# Fitting a minibinder to a YbjN domain, one round at a time

An arginine projects from a β-strand of the target, a YbjN domain-containing protein from Butyricicoccus, with other arginines nearby. The rest of the site comprises loops and a helix bearing leucines and a tyrosine. Every structure and every effect on binding here is a computational prediction, not an experimental measurement.

Target sequence: MAFDLKQIAKYYKEDMQLNFALEEENNRIRFSMDTEAMKEVRFMAYKENPHTMLFLTYLPMKVEEDKRAAVAEYLTRANYGLHVGNFEMDMTDGEVRYKTTGVADENTMPGLDVIRRLTYVGFSMFDRYVPSLLSILYGGKTAEEAIAEAEKDMH

Starting minibinder, 65 residues: SDYFDELRAKMSPESREAYDEHWANWDEYDWDGAGDDYDELWDEMVDDFNEVLRKYPDILEAYVQ

This is the structural model for those sequences.
Amino acid sequence: MAFDLKQIAKYYKEDMQLNFALEEENNRIRFSMDTEAMKEVRFMAYKENPHTMLFLTYLPMKVEEDKRAAVAEYLTRANYGLHVGNFEMDMTDGEVRYKTTGVADENTMPGLDVIRRLTYVGFSMFDRYVPSLLSILYGGKTAEEAIAEAEKDMH
Amino acid sequence: SDYFDELRAKMSPESREAYDEHWANWDEYDWDGAGDDYDELWDEMVDDFNEVLRKYPDILEAYVQ
Repeated sequence: MAFDLKQIAKYYKEDMQLNFALEEENNRIRFSMDTEAMKEVRFMAYKENPHTMLFLTYLPMKVEEDKRAAVAEYLTRANYGLHVGNFEMDMTDGEVRYKTTGVADENTMPGLDVIRRLTYVGFSMFDRYVPSLLSILYGGKTAEEAIAEAEKDMH
Repeated sequence: SDYFDELRAKMSPESREAYDEHWANWDEYDWDGAGDDYDELWDEMVDDFNEVLRKYPDILEAYVQ
């Protein structure tokens, strides 16, 4: 009773009313949707192995090479306080994603409420942190200024 | 409408046109039917958007203002 991609797809269709592609040959479910802050945010639920699911949310832009160090610091500062999942950036090409991870054993997998949370946390974190990430890209803010902006109401 | 309408209103007319054209080209694409091409098409869309942002920097300015 390890992770069952068809059961997750059933949750997505019946309980969450999502439109998605189920690609069993690629061990994933994929879709995109708009967040408050960004259009066309790509998502995939990927079965890494029978006991591990990755829930990946992708920024639909890449960070330019000269901004990657500042964005890496910003994301590291954001990550330190996060309880469910983390931001990741590929330093080779500037791709930014949020990753939550589901675990299961031979007898059980997480139910609907856990799957829903693992699926949506990345979209919520994009809304919280992406606007200030963009301030580094255009507005010339430092990572420290951007994180202070993003977290100003969290004191 | 909403956040995106307000965002677009902050852009110059030229930048708004480029922004709208980018998304018109990609929002109506049949992503569910892309099959084996999905990952390459996604990468193409992202690269196209990065180019639009590079050519029209007030698009990013609209996001942070």

Initially, the binder's helices 1 and 2 lie against the target's 34–40 loop. Helix 3 runs from the target's Arg28, Arg30 and Arg42 to its 60–62 loop, and helix 4 meets its Leu134 and Tyr138. Each round applies several swaps to the binder and is compared with the working design, the best so far.

## Helix 4 and the binder's central loop

Round 1 makes D32N and V64A, and the modelled interface improves. In the binder's central loop, Asp32 only grazes the target, whereas Asn32 hydrogen-bonds to the backbone of target Asn19 and rests against Phe20. On helix 4, the smaller Ala64 keeps target Ser135 and trades Leu134 for Tyr138. The new hydrogen bond or a closer helix fit could be responsible. Both swaps enter the working design.

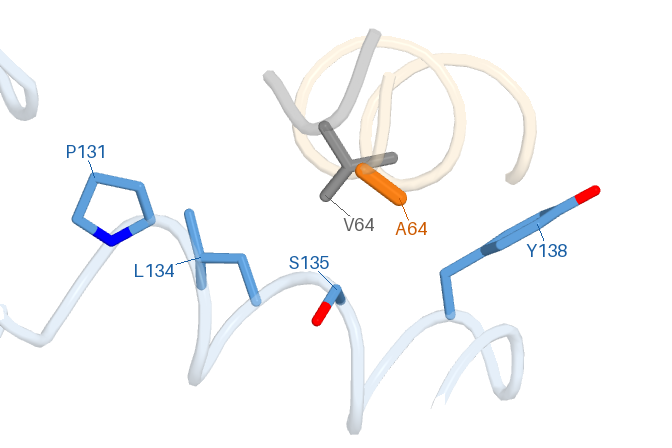
V64A beside target Leu134, Ser135 and Tyr138, with the old side chain gray, the new one orange and target residues blue. Throughout, dashed lines are the polar contacts of just the one model drawn; the discussion ignores those that don't recur across predictions.

## The target's 34–40 loop and its neighbors

Round 2, with F4W, W23Y, E61W and A64I, is predicted to be neutral. Trp4 on helix 1 keeps target Met38 and Lys39 but loses Ala37, while Tyr23 on helix 2 preserves the old tryptophan's contacts. Binder Trp61 touches target Tyr138 without glutamate's hydrogen bond, and Ile64 shifts toward Leu134. These exchanges among largely nonpolar contacts may balance out, and none is kept.

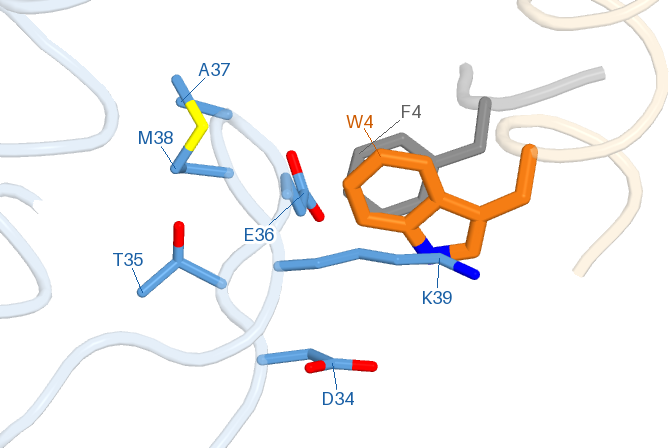
F4W beside target Ala37, Met38 and Lys39.

With Y3V, F49E, L53I and Y63R in round 3, predicted affinity falls sharply. The binder cannot be placed reliably, so the new contacts are unknown. Previously, its Phe49 and Leu53 lay against target Met61, Tyr63 against Met38 and Leu134, and Tyr3 against Glu36 and Ala37. Putting charges against methionine and leucine is plausibly costly. The working design stands.

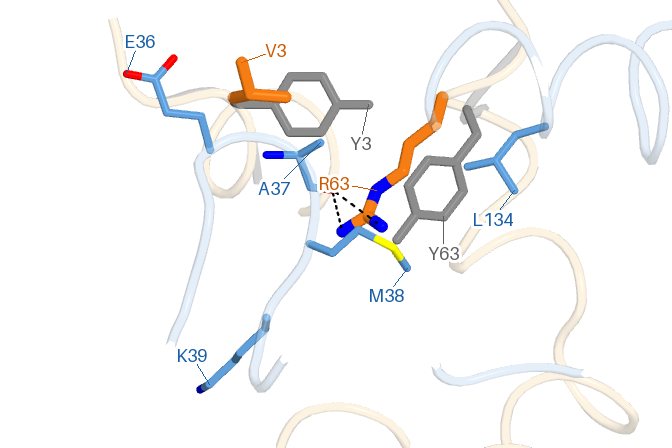
Y63R and Y3V near target Glu36, Ala37, Met38 and Leu134.

Round 4 combines W26R, D27H, W31Y and E61Y and underperforms in silico. On helix 2, Arg26 gains salt bridges to target Asp34 and Glu40, but His27 gives up aspartate's bridge to Lys39. Binder Tyr31 retains the hydrogen bond to target Arg30, which uses the binder's backbone, while Tyr61 loses the one to Tyr138. Exposed salt bridges compete with water and may not repay these losses. The swaps are dropped.

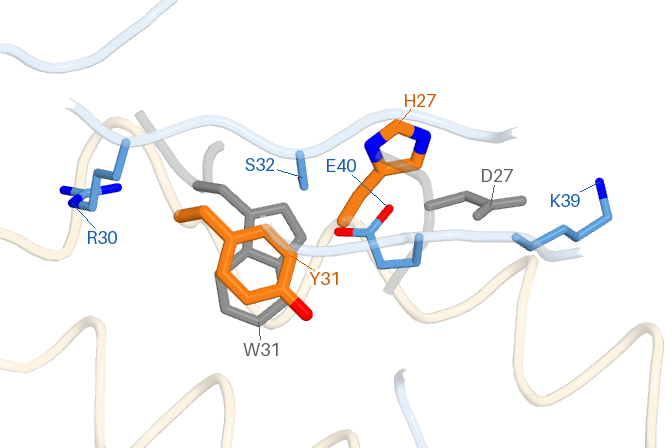
W31Y and D27H with target Arg30, Ser32, Lys39 and Glu40.

Round 5 brings F4E, W23R, D39E and R54F, and the binder is predicted to bind much more weakly. Its Glu4 pairs with target Lys39 but abandons Ala37 and Met38. Its Arg23 pairs with target Asp34 and Glu40, yet sits near the like-charged Lys39. On helix 3, Glu39 preserves the arginine bridges, and Phe54 loses the bridge to target Glu64. Charges seem poor substitutes for rings along this loop, and the set is discarded.

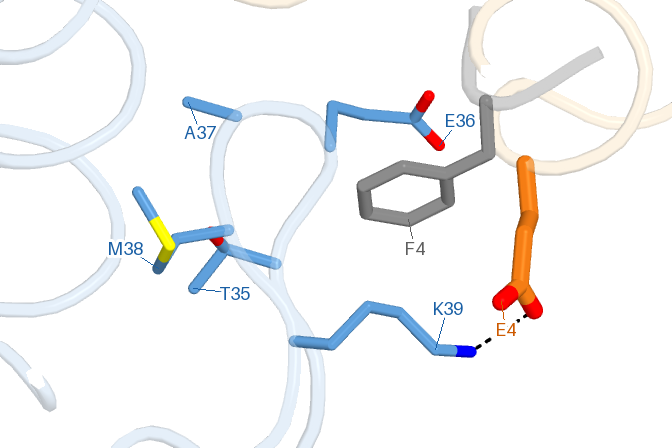
F4E beside target Ala37, Met38 and Lys39.

After E28A and Y63I in round 6, predicted affinity is essentially unchanged. Binder position 28 has no lasting target contact either way. Ile63 keeps tyrosine's partners, target Met38 and Leu134, and adds Ala37, suggesting that this nonpolar patch does not require a ring. Neither swap is adopted.

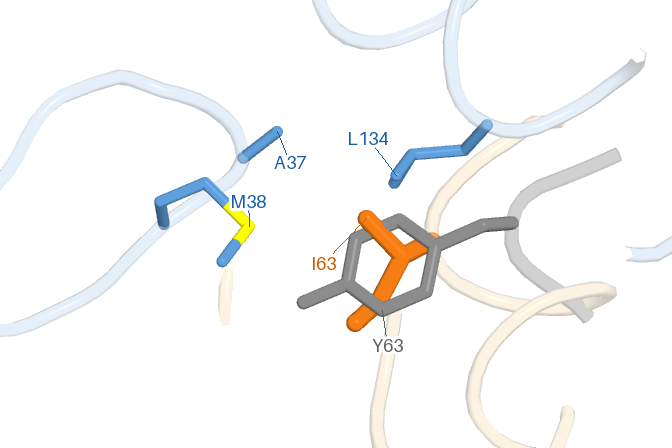
Y63I among target Ala37, Met38 and Leu134.

The modelled interface deteriorates in round 7, under F4Y, N32W, E61L and Y63F. Binder Tyr4 hydrogen-bonds to the backbone of target Thr35 and Met38, but no longer nestles against Ala37 and Met38. Binder Trp32 and Leu61 lose hydrogen bonds to target Asn19 and Tyr138, respectively, while Phe63 keeps tyrosine's contacts. The lost packing and bonds may outweigh the gains, and nothing carries forward.

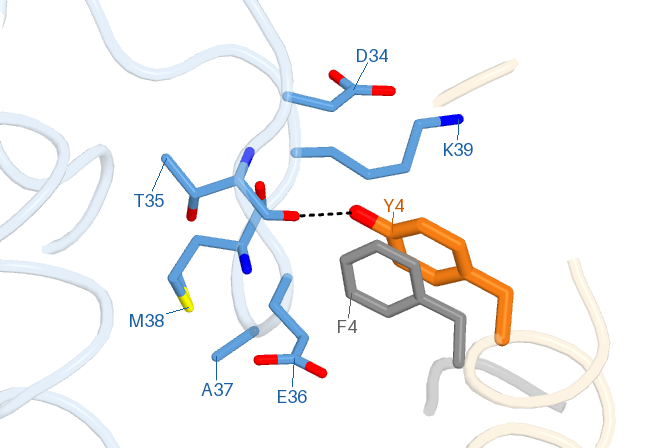
F4Y along target residues Asp34 to Lys39.

## The target's strands

Round 8 introduces N32D, Y38D, W42Y and V52I, which together are predicted to be deleterious. On helix 3, Asp38 forms a salt bridge with target Arg30, but Tyr42 trades tryptophan's broad contact with target Glu40 and Pro60 for hydrogen bonds to the target backbone. Binder Asp32 bonds to the backbone of target Ala21 and Ser32, and Ile52 stays clear of the interface. The smaller ring may cost more than these polar contacts return. The working design stays.

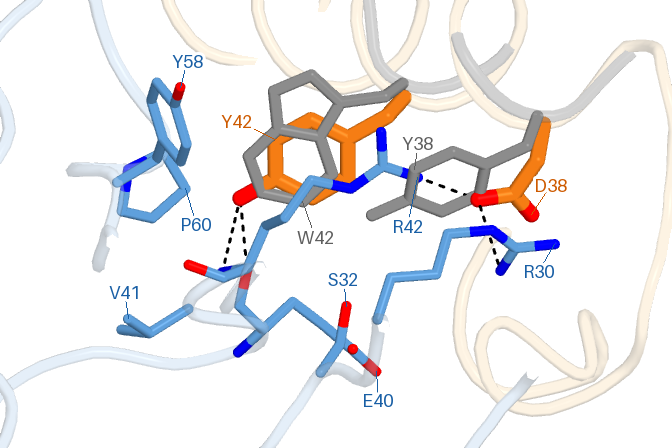
W42Y and Y38D near target Arg30, Glu40, Arg42 and Pro60.

N32W, Y38R, F49L and Y63K make up round 9, and predicted affinity drops steeply. No dependable binding arrangement emerges. Binder Tyr38 had leaned on target Arg30 and Arg42, which could repel an arginine, and Lys63 would bring charge to the target's Met38 and Leu134. Both are suspects, though neither is tested alone. All the swaps are set aside.

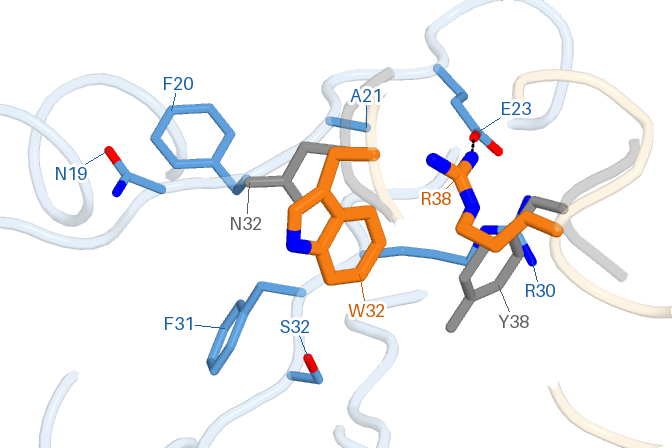
N32W and Y38R near target Asn19, Phe20 and Arg30.

## The nonpolar surface around target Met38, Met61 and Leu134

Round 10, with F4M, F49Y, L53Y and A64R, underperforms badly in silico. Binder Met4 slips from target Met38 and Lys39 toward Glu36. Arg64 leaves target Ser135 and Tyr138 and merely brushes Glu149. The helix 3 tyrosines touch more of the target around Met61, yet helix 4 loses its hydrogen bond to Tyr138. The larger side chains may unsettle that helix, and none is retained.

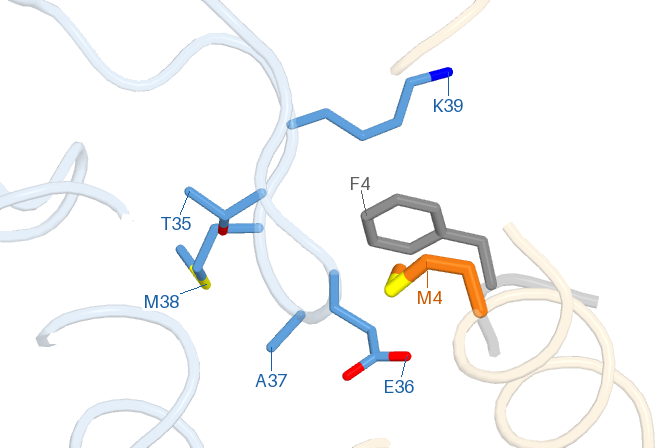
F4M beside target Glu36, Ala37, Met38 and Lys39.

In round 11, W23E, Y38E, V46L and L60W are predicted to be strongly deleterious. The model offers no trustworthy complex. Binder Val46 had fitted against the target's 60–62 loop and Leu60 against its Leu137 and Tyr138, so added bulk could crowd both places. Glu23 would also put an acid where tryptophan met target Glu40. The working design is unchanged.

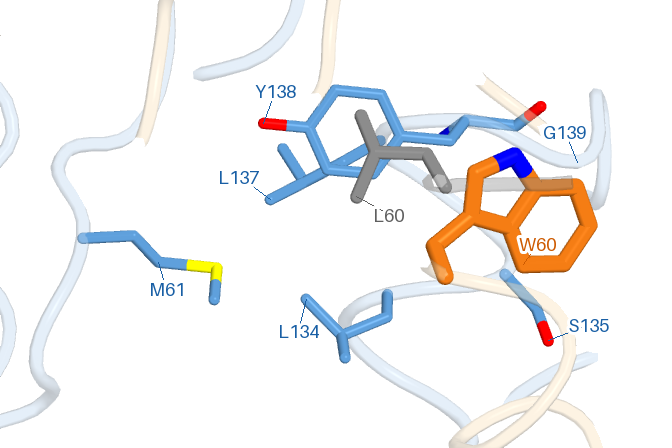
L60W near target Met61, Leu134, Leu137 and Tyr138.

Round 12 applies W23Y, D27N, F49Y and Y63E, giving a binder predicted to bind more weakly. Its Tyr23 and Tyr49 keep their predecessors' contacts, but Asn27 loses the salt bridge to target Lys39, and Glu63 loses Met38. Helix 3 also forfeits contacts with target Arg42. An acid probably suits the nonpolar patch poorly, and the set is rejected.

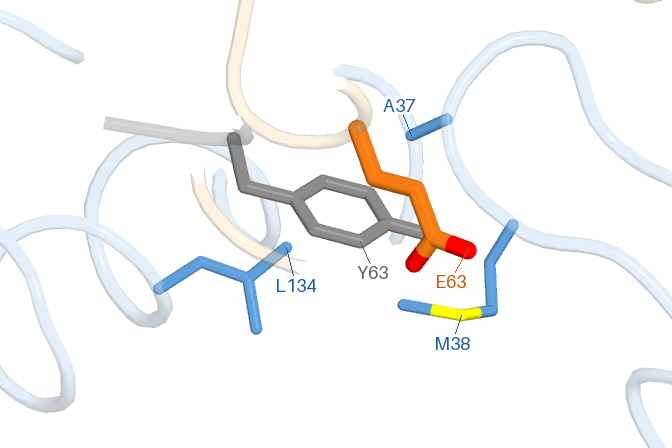
Y63E beside target Ala37, Met38 and Leu134.

Predicted affinity falls with round 13's F4V, W26Q, L60M and Y63S. Binder Val4 only skims target Glu36, and Ser63 reaches just Leu134, so both leave Met38. Binder Met60 exchanges target Leu137 for Leu134, and Gln26 loses an already marginal contact. The shorter side chains at 4 and 63 likely cover too little nonpolar surface. These swaps are not kept.

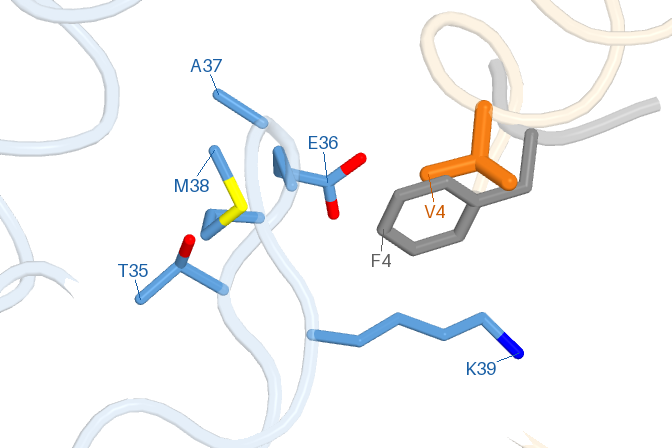
F4V along target residues Thr35 to Lys39.

## The target's arginines and the helix 4 edge

Round 14 makes Y3K, L7I, Y38E and Y63I, and the binder is predicted to bind more tightly. Its Glu38 replaces tyrosine's packing and hydrogen bond at target Arg42 with salt bridges to Arg30 and Arg42. Lys3 largely leaves the target, while Ile7 and Ile63 newly reach target Ala37. Charge complementarity is a reasonable explanation, though Y38E also appears in round 11, where its companions may mask any benefit. All four swaps join the working design.

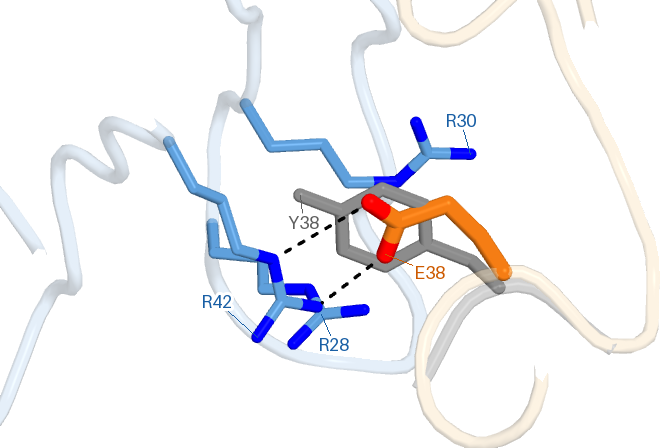
Y38E facing target Arg28, Arg30 and Arg42.

Under round 15's D27E, E38Q, V46S and A64Q, the modelled interface deteriorates markedly. Binder Gln38, similar in shape to glutamate but uncharged, loses the arginine bridges. Ser46 hydrogen-bonds to the backbone of target Pro60 but releases Met61 and Lys62. Binder Glu27 pairs with target Lys39, and Gln64 bonds to Pro131 and Ser135, apparently too little compensation. The working design holds.

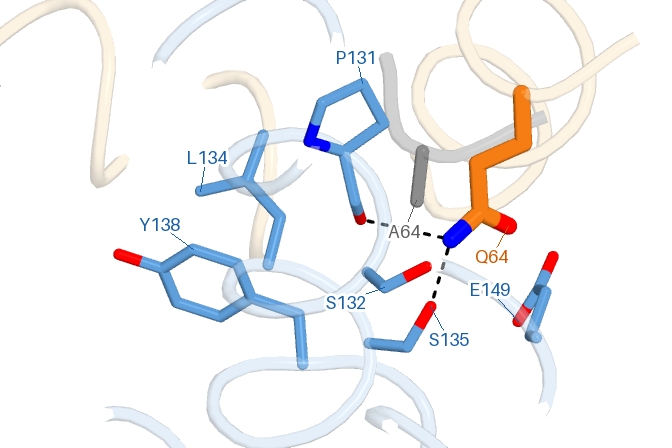
A64Q near target Pro131, Leu134, Ser135 and Tyr138.

Round 16 tries V46L, F49L, P57F and A64L, and predicted affinity falls a long way. The binder's position becomes uncertain. Its Phe49 and Pro57 had only fleeting target contacts, whereas Val46 sat against the target's 60–62 loop and Ala64 against Leu134 and Tyr138. V46L recurs from round 11, making it a suspect; Ile64's tolerance in round 2 argues against blaming size at 64 alone. Nothing is adopted.

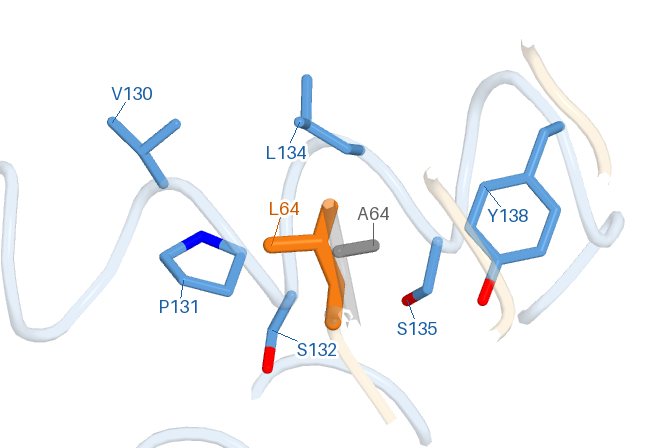
A64L, laid onto the earlier design's pose, near target Pro131, Leu134 and Tyr138.

## The rim and the flanking helices

Round 17, with D27G, G35I, E40A and Y56H, outperforms the working design in silico. Binder Gly27 removes an acid near target Glu40, and loop residue Ile35 just grazes target Arg30. Binder positions 40 and 56 make no lasting target contact before or after. Reduced repulsion might help, but earlier sets that removed this charge fared worse, and the contacts do not really explain the gain. The swaps carry forward together.

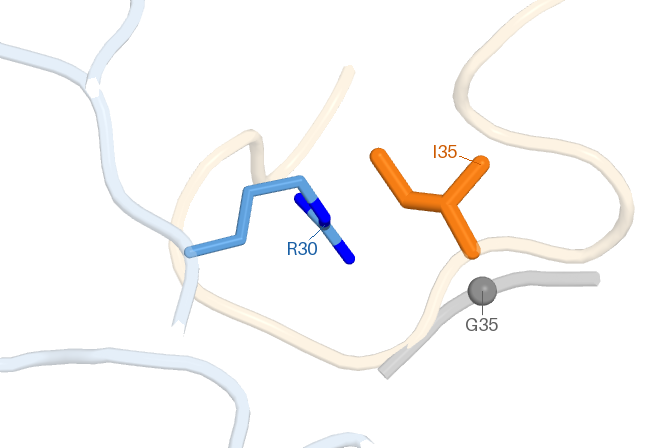
G35I beside target Arg30.

F4I and L60N in round 18 are predicted to weaken binding. Binder Phe4 spans target Asp34 and Glu36 through Lys39, whereas Ile4 retains only Lys39. The polar Asn60 keeps target Tyr138 but loses Met61 and Leu134. Both swaps shrink nonpolar contact, the likely cause, and neither is kept.

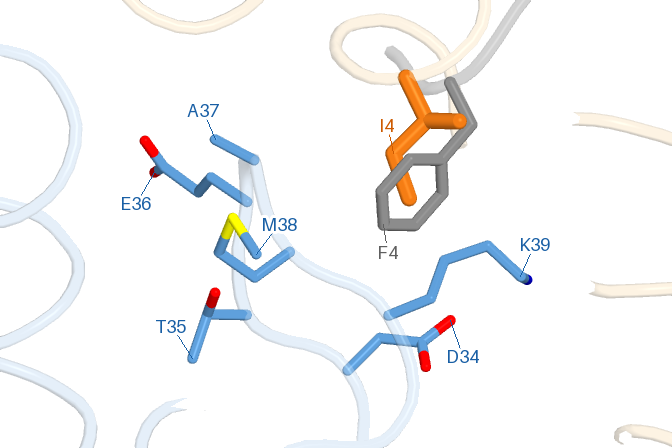
F4I along target residues Asp34 to Lys39.

## The whole interface

The best design comes from round 17 and accumulates Y3K, L7I, D27G, D32N, G35I, Y38E, E40A, Y56H, Y63I and V64A. It is predicted to bind far more tightly than the starting design, with a confidently modelled interface.

Final sequence: SDKFDEIRAKMSPESREAYDEHWANWGEYDWNGAIDDEDALWDEMVDDFNEVLRKHPDILEAIAQ

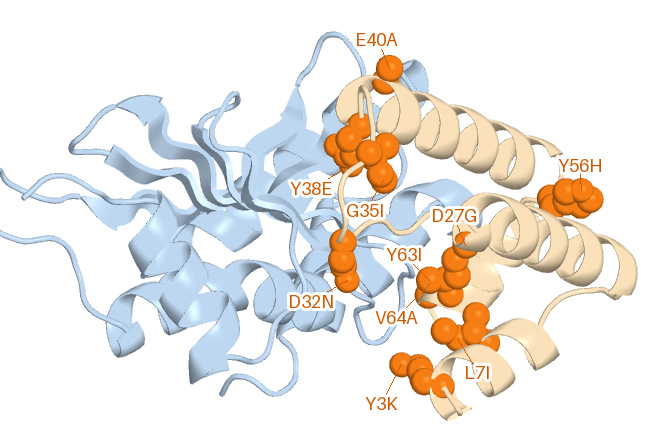
The whole final complex, with the target pale blue, the binder pale orange and side chains that differ from the start as orange spheres.

Because swaps come in groups, preferences at single positions remain inferences. Facing the target's Arg28, Arg30 and Arg42, the predictions favor acids at binder positions 38 and 39. They favor aromatic rings at 4 and 23 along the target's 34–40 loop, and tryptophan at 42 across target Glu40, Arg42 and Pro60. The binder's loop at 31–33 holds the target's strands through backbone hydrogen bonds.

At the target's 60–62 loop, the favored binder residues are compact Val46, nonpolar Leu53 and Asn50, which bonds to the backbone of target Lys62. Binder Ile7, Leu60, Ile63 and Ala64 supply the nonpolar cover favored from target Ala37 and Met38 across to Leu134 and Tyr138.

The predictions disfavor positive charge facing the arginines, charged or small polar residues at binder positions 4 and 63, extra bulk at 46, and trading broad nonpolar contact for exposed hydrogen bonds or salt bridges.